Engineer: What is the target, and where is its binding site?

Analyst: It is a thioredoxin domain-containing protein from sulfur-oxidizing symbionts, possibly just one domain. The site spans helices and loops, mixing hydrophobic side chains with positively charged ones. All structures and binding effects here are computed, and none has been checked by experiment.

Engineer: The target sequence is MMRCFSIALVALLLLSCSNTTPYPALQLSTYEGESIELDQNTPLTLLYFFSMSNPVSIGELYKLHKNILDEEIDIIAIAIQVDRPPNVAIIQRKLLIPIVIDNDNRISPEFGGMQLTPAIKLIKTGNVLYSDDGSIDYEVLNELIANNK

The starting 73-residue minibinder is SRKEILRFQIKILQILQRELEKREKEVERRLEEGDSEEDEEELKMIDAMLDATFDRILDLRIEIQDLKEEEQQ

Predicted complex (target, then binder):
């Protein structure tokens, strides 16, 4: 009896490890007023979280197009700790990546949260496919992007 | 090295940035006490200088990162 429950518990844990994490429908706006809707119809999209107080996360954002091999993936950046909002507009215009200001850090919890910036969430059709933060593994990320297009 | 020169330039620009932010707070305080066209014009000038300063710092950081990538190739 006890051995049978242990085997079933291990099998159940293995099944849980393969599941994706859902995210809710969200209406976001960029600093310059563009509307962004994330829901069950959202195509493959990369969310990139960065802090205006962390220069490393800003610098890695500038390299994101070099690090992401797919030239057509939708990328949305989310900025936290923004003391001077016009600085975000400057970054958005230089990189041509839409940026949402989230000083209350209310967005990342909807996608499973983050511990460090920079952080990424790869999403598609209502699910978070991959999360990473701190030192982002672009080899894994690029493989997942290619496999889920 | 080129990277060391660029880092030094960033430090100089960050000093300027801090002085502009202090001036901005002082001008904003005066505007809370009463409207002044001169103070409003100064604030617009400070904002423009902060924009230019931030833009320049970002350009220098990008160049530093490009140089780091060249060294690793």
């Amino acid at each position: 009896m006890m051995r049978c429950f242990s085997i079933a518990l291990v099998a159940l844990l293995l099944l849980s490890c393969s599941n994706t994490t859902p995210y809710p429908a969200l209406q976001l706006s960029t600093y310059e007023g563009e509307s962004i809707e994330l829901d069950q119809n959202t195509p493959l999209t990369l969310l990139y979280f960065f802090s205006m107080s962390n220069p490393v996360s800003i610098g890695e954002l500038y390299k994101l197009h070099k690090n992401i091999l797919d030239e057509e993936i939708d990328i949305i950046a989310i900025a936290i700790q923004v003391d001077r909002p016009p600085n975000v507009a400057i970054i958005q215009r230089k990189l041509l990546i839409p940026i949402v200001i989230d000083n209350d850090n209310r967005i990342s919890p909807e996608f499973g949260g983050m511990q460090l910036t920079p952080a990424i969430k790869l999403i598609k059709t209502g699910n978070v496919l991959y999360s990473d933060d701190g030192s982002i593994d672009y080899e894994v990320l690029n493989e997942l992007i290619a496999n889920n297009k | 090295s080129r990277k060391e020169i660029l880092r030094f330039q960033i430090k100089i620009l960050q000093i300027l940035q801090r002085e502009l932010e202090k001036r901005e707070k002082e001008v904003e305080r005066r505007l809370e006490e009463g409207d002044s066209e001169e103070d409003e014009e100064e604030l617009k000038m400070i904002d423009a200088m902060l924009d230019a300063t931030f833009d320049r710092i970002l350009d220098l950081r990008i160049e530093i990162q490009d140089l780091k990538e060249e060294e690793q190739q």

How do they meet?

Analyst: The binder's second helix lies along the target's Met52, Tyr62, Lys63, Lys66, Arg84, Asn87, Ile90, Ile91 and Lys94. Every replacement is in that helix, and each trial is compared with the parent, the best design so far.

Engineer: The first trial is Asp59 to Gly. What happens without its salt bridge to the target's Lys94?

Analyst: Predicted affinity decreases, and no reliable pose emerges. Glycine removes the charge and may also loosen the helix.

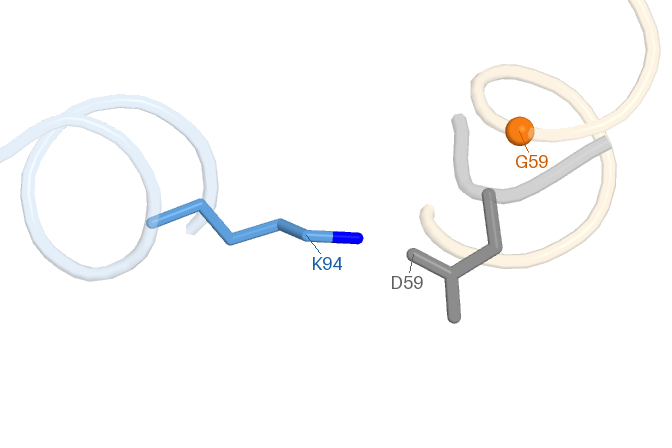
Asp59 to Gly near target Lys94, with old side chains gray, new ones orange and target residues blue. Each close-up shows one of several predicted models, with close polar atoms joined by dashes; only those that persist from model to model count as bonds in the text.

Engineer: And Leu58 to Tyr? The leucine rests against the target's Tyr62.

Analyst: Predicted affinity decreases, with the binder's placement uncertain. A larger, polar-tipped ring may not fit there.

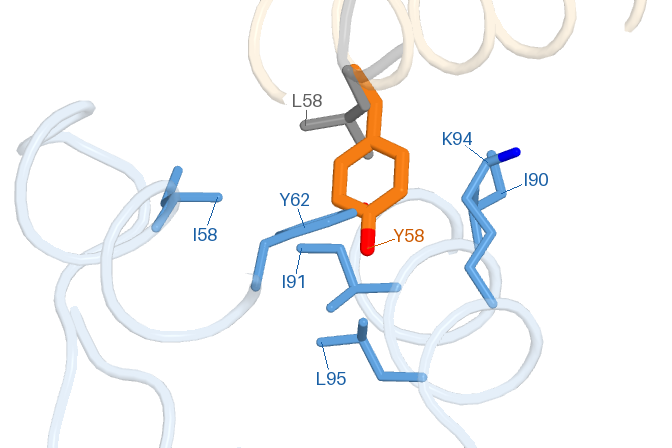
Leu58 to Tyr, overlaid on the parent's pose, among target Ile58, Tyr62, Ile90, Ile91, Lys94 and Leu95.

Engineer: Phe54 touches the target's Met52, Asn87, Ile90 and Ile91. What about Phe54 to Ile?

Analyst: It lowers predicted affinity and leaves the pose unresolved. Isoleucine probably cannot cover the same surface as the ring.

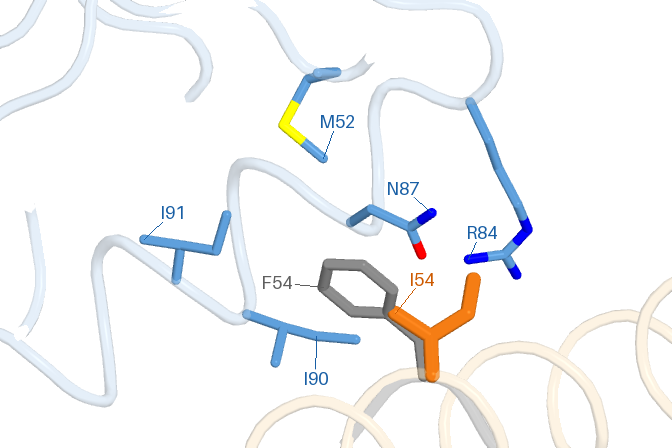
Phe54 to Ile, overlaid on the parent's pose, near target Met52, Asn87, Ile90 and Ile91.

Engineer: Arg61 only grazes the target's Pro55. What does Arg61 to Phe do?

Analyst: Predicted affinity increases greatly, and this becomes the parent. Phe61 lies against the target's Gly59. The binder's Asp66 gains a hydrogen bond to target Tyr62, while Leu58 loses contact with that tyrosine and Gln65 with target Lys63. A flat ring likely suits the surface glycine leaves exposed, and removing a positive charge near lysines may help.

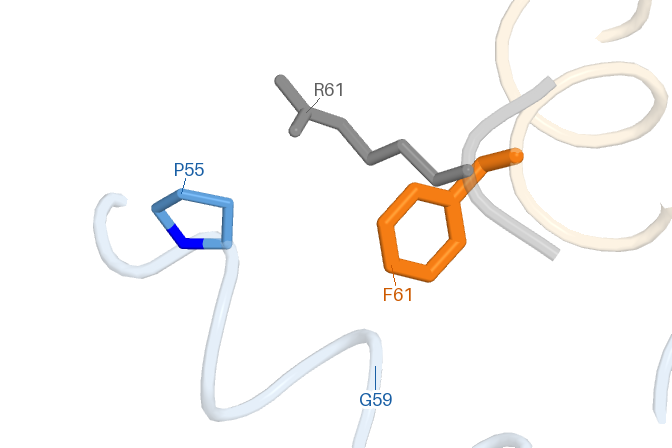
Arg61 to Phe beside target Pro55 and Gly59.

Engineer: Next come Asp55 to Lys and Asp59 to Phe together. Both aspartates pair with the target's Lys94, and Asp55 also touches Ile90.

Analyst: Predicted affinity decreases sharply, without a dependable pose. Lys94 loses both acidic partners and may be repelled by the new lysine, though the two effects cannot be separated.

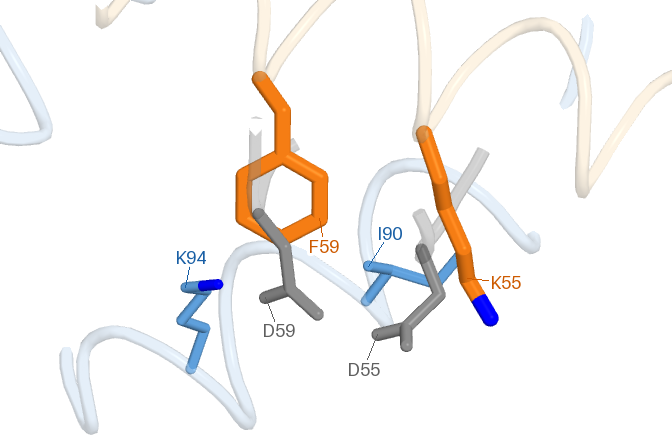
Asp55 to Lys and Asp59 to Phe near target Ile90 and Lys94.

Engineer: What about Asp55 to Val with Glu69 to Gln? Asp55 meets the target's Ile90 and Lys94, while Glu69 lies against Lys66 and pairs with its charge.

Analyst: Predicted affinity is essentially unchanged, so the parent stays. Both salt bridges go, but Val55 still touches Ile90 and Gln69 touches Lys66. Perhaps the binder's Asp59 and Asp66 satisfy those lysines well enough.

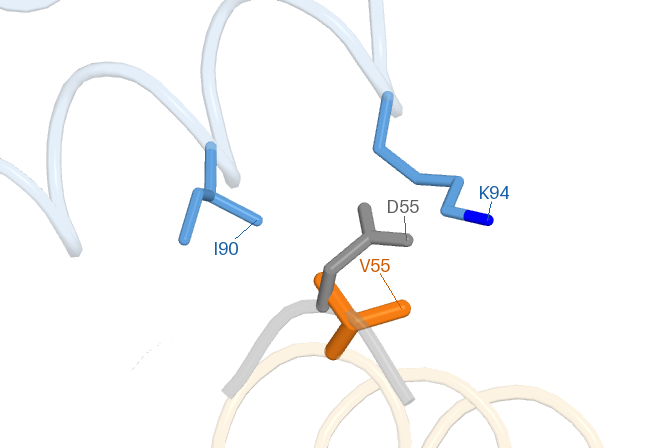
Asp55 to Val beside target Ile90 and Lys94.

Engineer: Asp66 hydrogen-bonds to the target's Tyr62, leans on it and forms a salt bridge with Lys66. How does Asp66 to Ala fare?

Analyst: There is a large decrease in predicted affinity. Ala66 makes no lasting contact, presumably because a methyl group offers neither the reach nor the polarity.

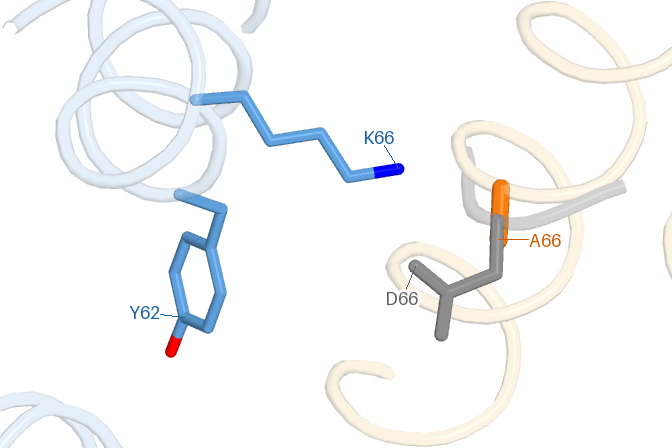
Asp66 to Ala near target Tyr62 and Lys66.

Engineer: Now take Leu50 to Tyr with Ile62 to Leu. The old residues rest on the target's Arg84 and Tyr62, respectively.

Analyst: Predicted affinity decreases steeply. Both contacts persist, and the binder's Glu24 gains a salt bridge to Arg84, while Asp47 loses its backbone hydrogen bond there. These shifts do not clearly explain so large a loss or single out either replacement.

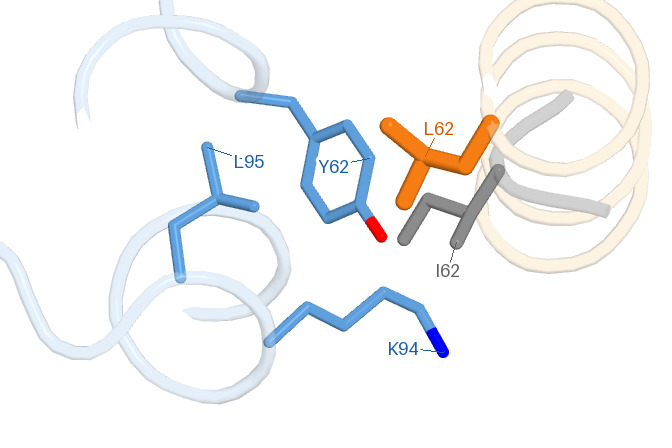
Ile62 to Leu near target Tyr62, Lys94 and Leu95.

Engineer: And Phe54 to Ser with Leu58 to Trp? In this parent, Phe54 touches the target's Asn87, Ile90 and Ile91, and Leu58 touches Ile91 and Lys94.

Analyst: The pair greatly decreases predicted affinity, and no clear pose remains. Serine may leave a gap while tryptophan crowds its neighbors. Either could be responsible.

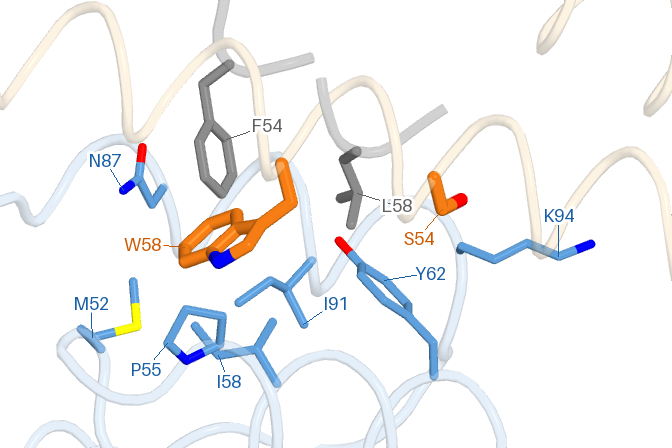
Phe54 to Ser and Leu58 to Trp near target Met52, Tyr62, Asn87, Ile91 and Lys94.

Engineer: What does Asp66 to Ser do, given the aspartate's contacts with the target's Tyr62 and Lys66?

Analyst: Predicted affinity decreases markedly. Ser66 keeps a hydrogen bond to Tyr62 but loses the packing and the salt bridge. Taken with alanine, this suggests that the acid's charge and size matter beyond that hydrogen bond.

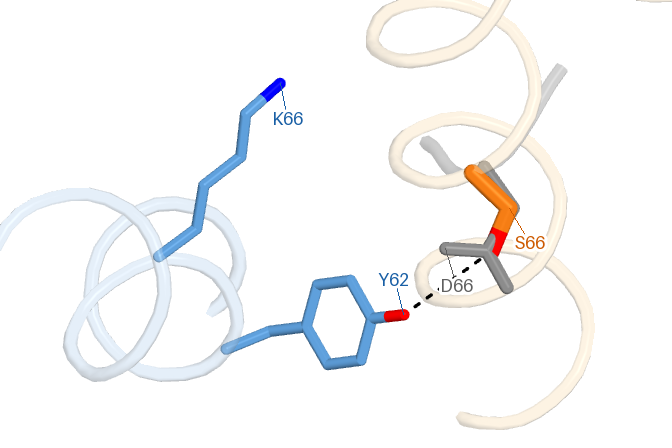
Asp66 to Ser near target Tyr62 and Lys66.

Engineer: Asp47 has a salt bridge and a backbone hydrogen bond with the target's Arg84. What about Asp47 to Phe?

Analyst: Predicted affinity holds about level, and the parent is kept. The backbone bond survives without the salt bridge. The binder's Asp51, paired with Arg84 in the starting design, may supply enough charge.

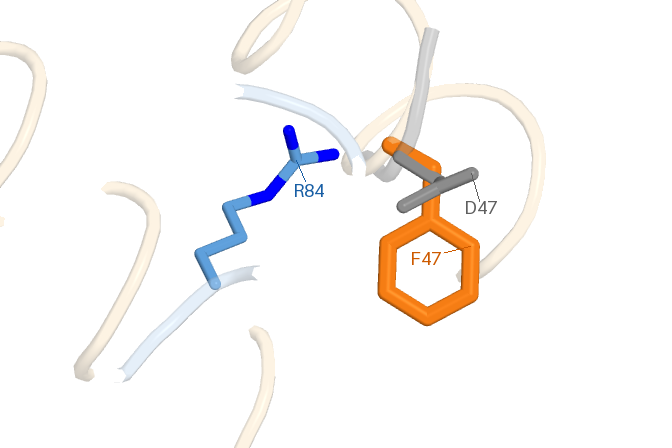
Asp47 to Phe beside target Arg84.

Engineer: How about Phe54 to Leu, where the ring meets the target's Asn87, Ile90 and Ile91?

Analyst: Predicted affinity decreases substantially, and the pose is unreliable. As with isoleucine, being hydrophobic seems insufficient without the broad aromatic face.

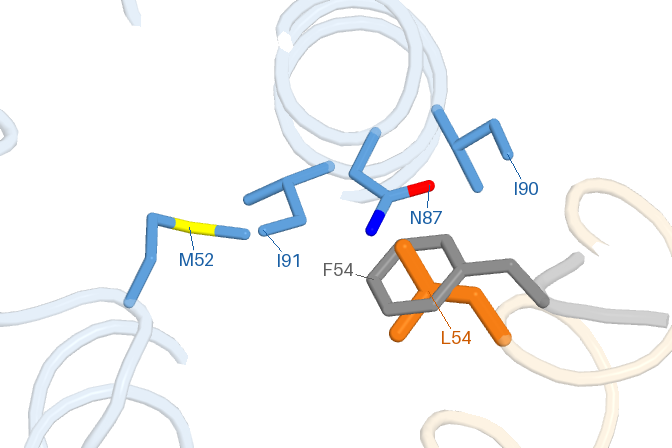
Phe54 to Leu among target Met52, Asn87, Ile90 and Ile91.

Engineer: Then Leu50 to Trp with Phe61 to Met? Leu50 lies on the target's Arg84, and Phe61 on Gly59.

Analyst: Together they bring a large decrease in predicted affinity, with no settled placement. Added bulk at 50 or the missing ring at 61 could account for it.

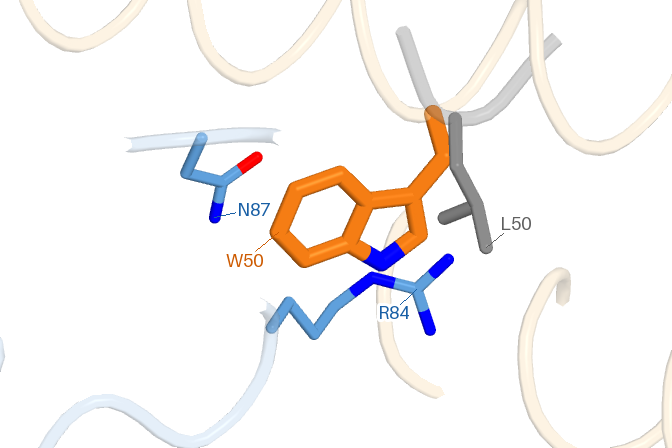
Leu50 to Trp near target Arg84 and Asn87.

Engineer: Asp59 pairs with the target's Lys94, and Glu69 with Lys66. What follows from Asp59 to Ser plus Glu69 to Asn?

Analyst: Predicted affinity decreases heavily, leaving the pose in doubt. I suspect Asp59, since glycine there was unfavorable alone and the design with Gln69 held level, but this pair cannot establish that.

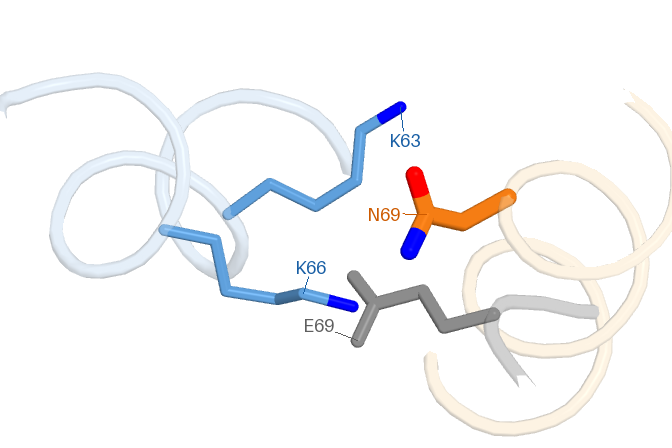
Glu69 to Asn near target Lys63 and Lys66.

Engineer: What about Leu50 to Lys, where leucine touches the target's Arg84?

Analyst: Predicted affinity decreases. Lys50 still lies against Arg84, but brings two positive charges close together, which likely repel.

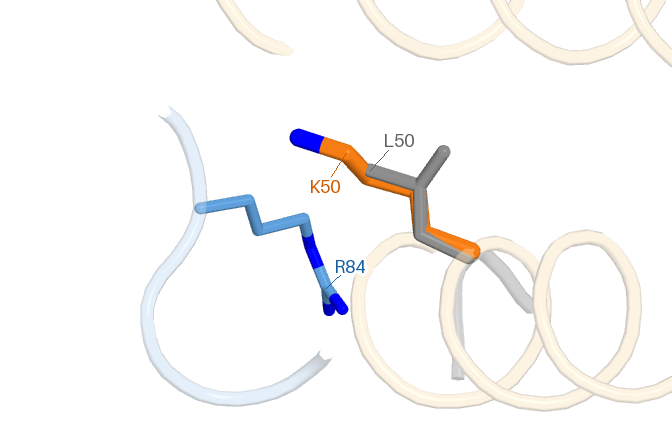
Leu50 to Lys beside target Arg84.

Engineer: And Ile62 to Asn, at its contact with the target's Tyr62?

Analyst: The decrease in predicted affinity is large. Asn62 still touches the tyrosine, but the binder's Asp66 loses its hydrogen bond there and gains a salt bridge to target Lys63. Leu58 also leaves target Lys94. A polar amide probably supports this arrangement poorly.

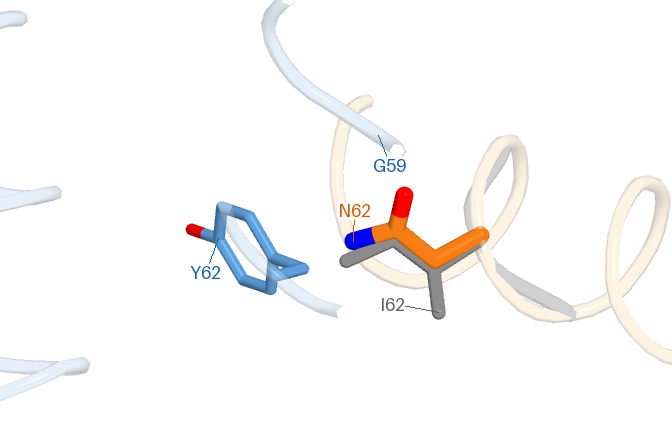
Ile62 to Asn near target Gly59 and Tyr62, with the parent overlaid on the new pose.

Engineer: Consider Asp55 to Glu with Ile62 to Met. Asp55 touches the target's Ile90 and pairs with Lys94, while Ile62 rests on Tyr62.

Analyst: Predicted affinity increases, making this the new parent. Glu55 keeps both interactions and adds packing against Lys94, and Met62 stays on Tyr62. Glutamate's extra reach or methionine's flexibility may improve the fit, but neither is isolated.

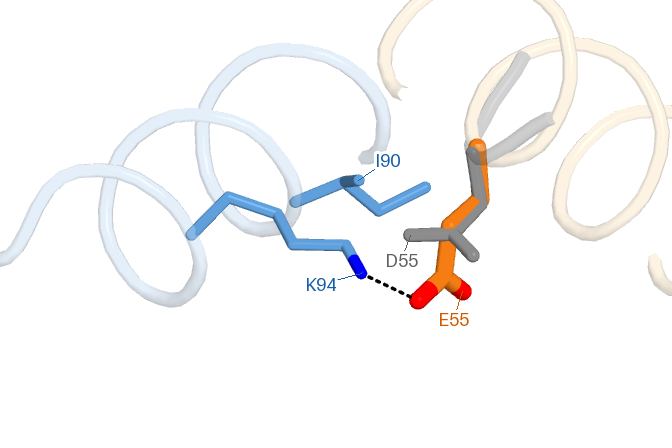
Asp55 to Glu beside target Ile90 and Lys94.

Engineer: Which design is best overall?

Analyst: That one, carrying Arg61 to Phe, Asp55 to Glu and Ile62 to Met. Its predicted affinity is far above the start's, and its modeled interface is confident, with Phe61 now against the target's Pro55.

Its sequence is SRKEILRFQIKILQILQRELEKREKEVERRLEEGDSEEDEEELKMIDAMLDATFERILDLFMEIQDLKEEEQQ

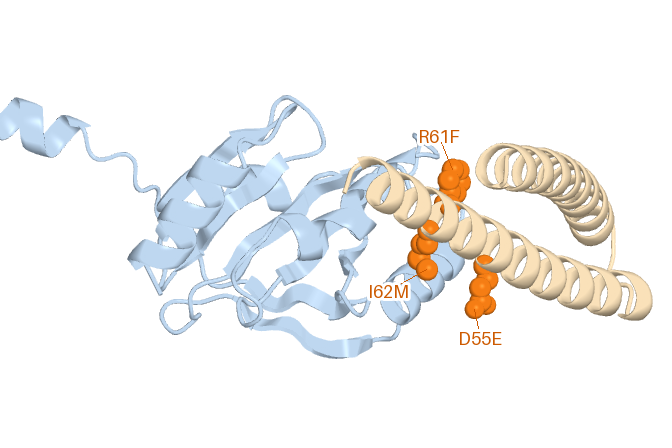
The final complex, with the target pale blue, the binder pale orange and side chains that differ from the start as orange spheres.

Engineer: So what does this target want from a binder?

Analyst: The predictions favor a helix with a hydrophobic center flanked by acids. They favor phenylalanine at binder position 54 over the target's Ile90 and Ile91, leucine at 58, and phenylalanine at 61 near the target's Pro55 and Gly59. Leucine suits 50, beside target Arg84.

Aspartate is favored at 59 for target Lys94, and at 66 for target Tyr62 and Lys66. Glutamate at 55 and methionine at 62 are favored as a pair. The charges at 47, 55 and 69 look more dispensable.

The predictions argue against losing the ring at 54, enlarging 58, removing the acids at 59 or 66, putting a small polar residue at 62, or placing a positive charge beside the target's Arg84.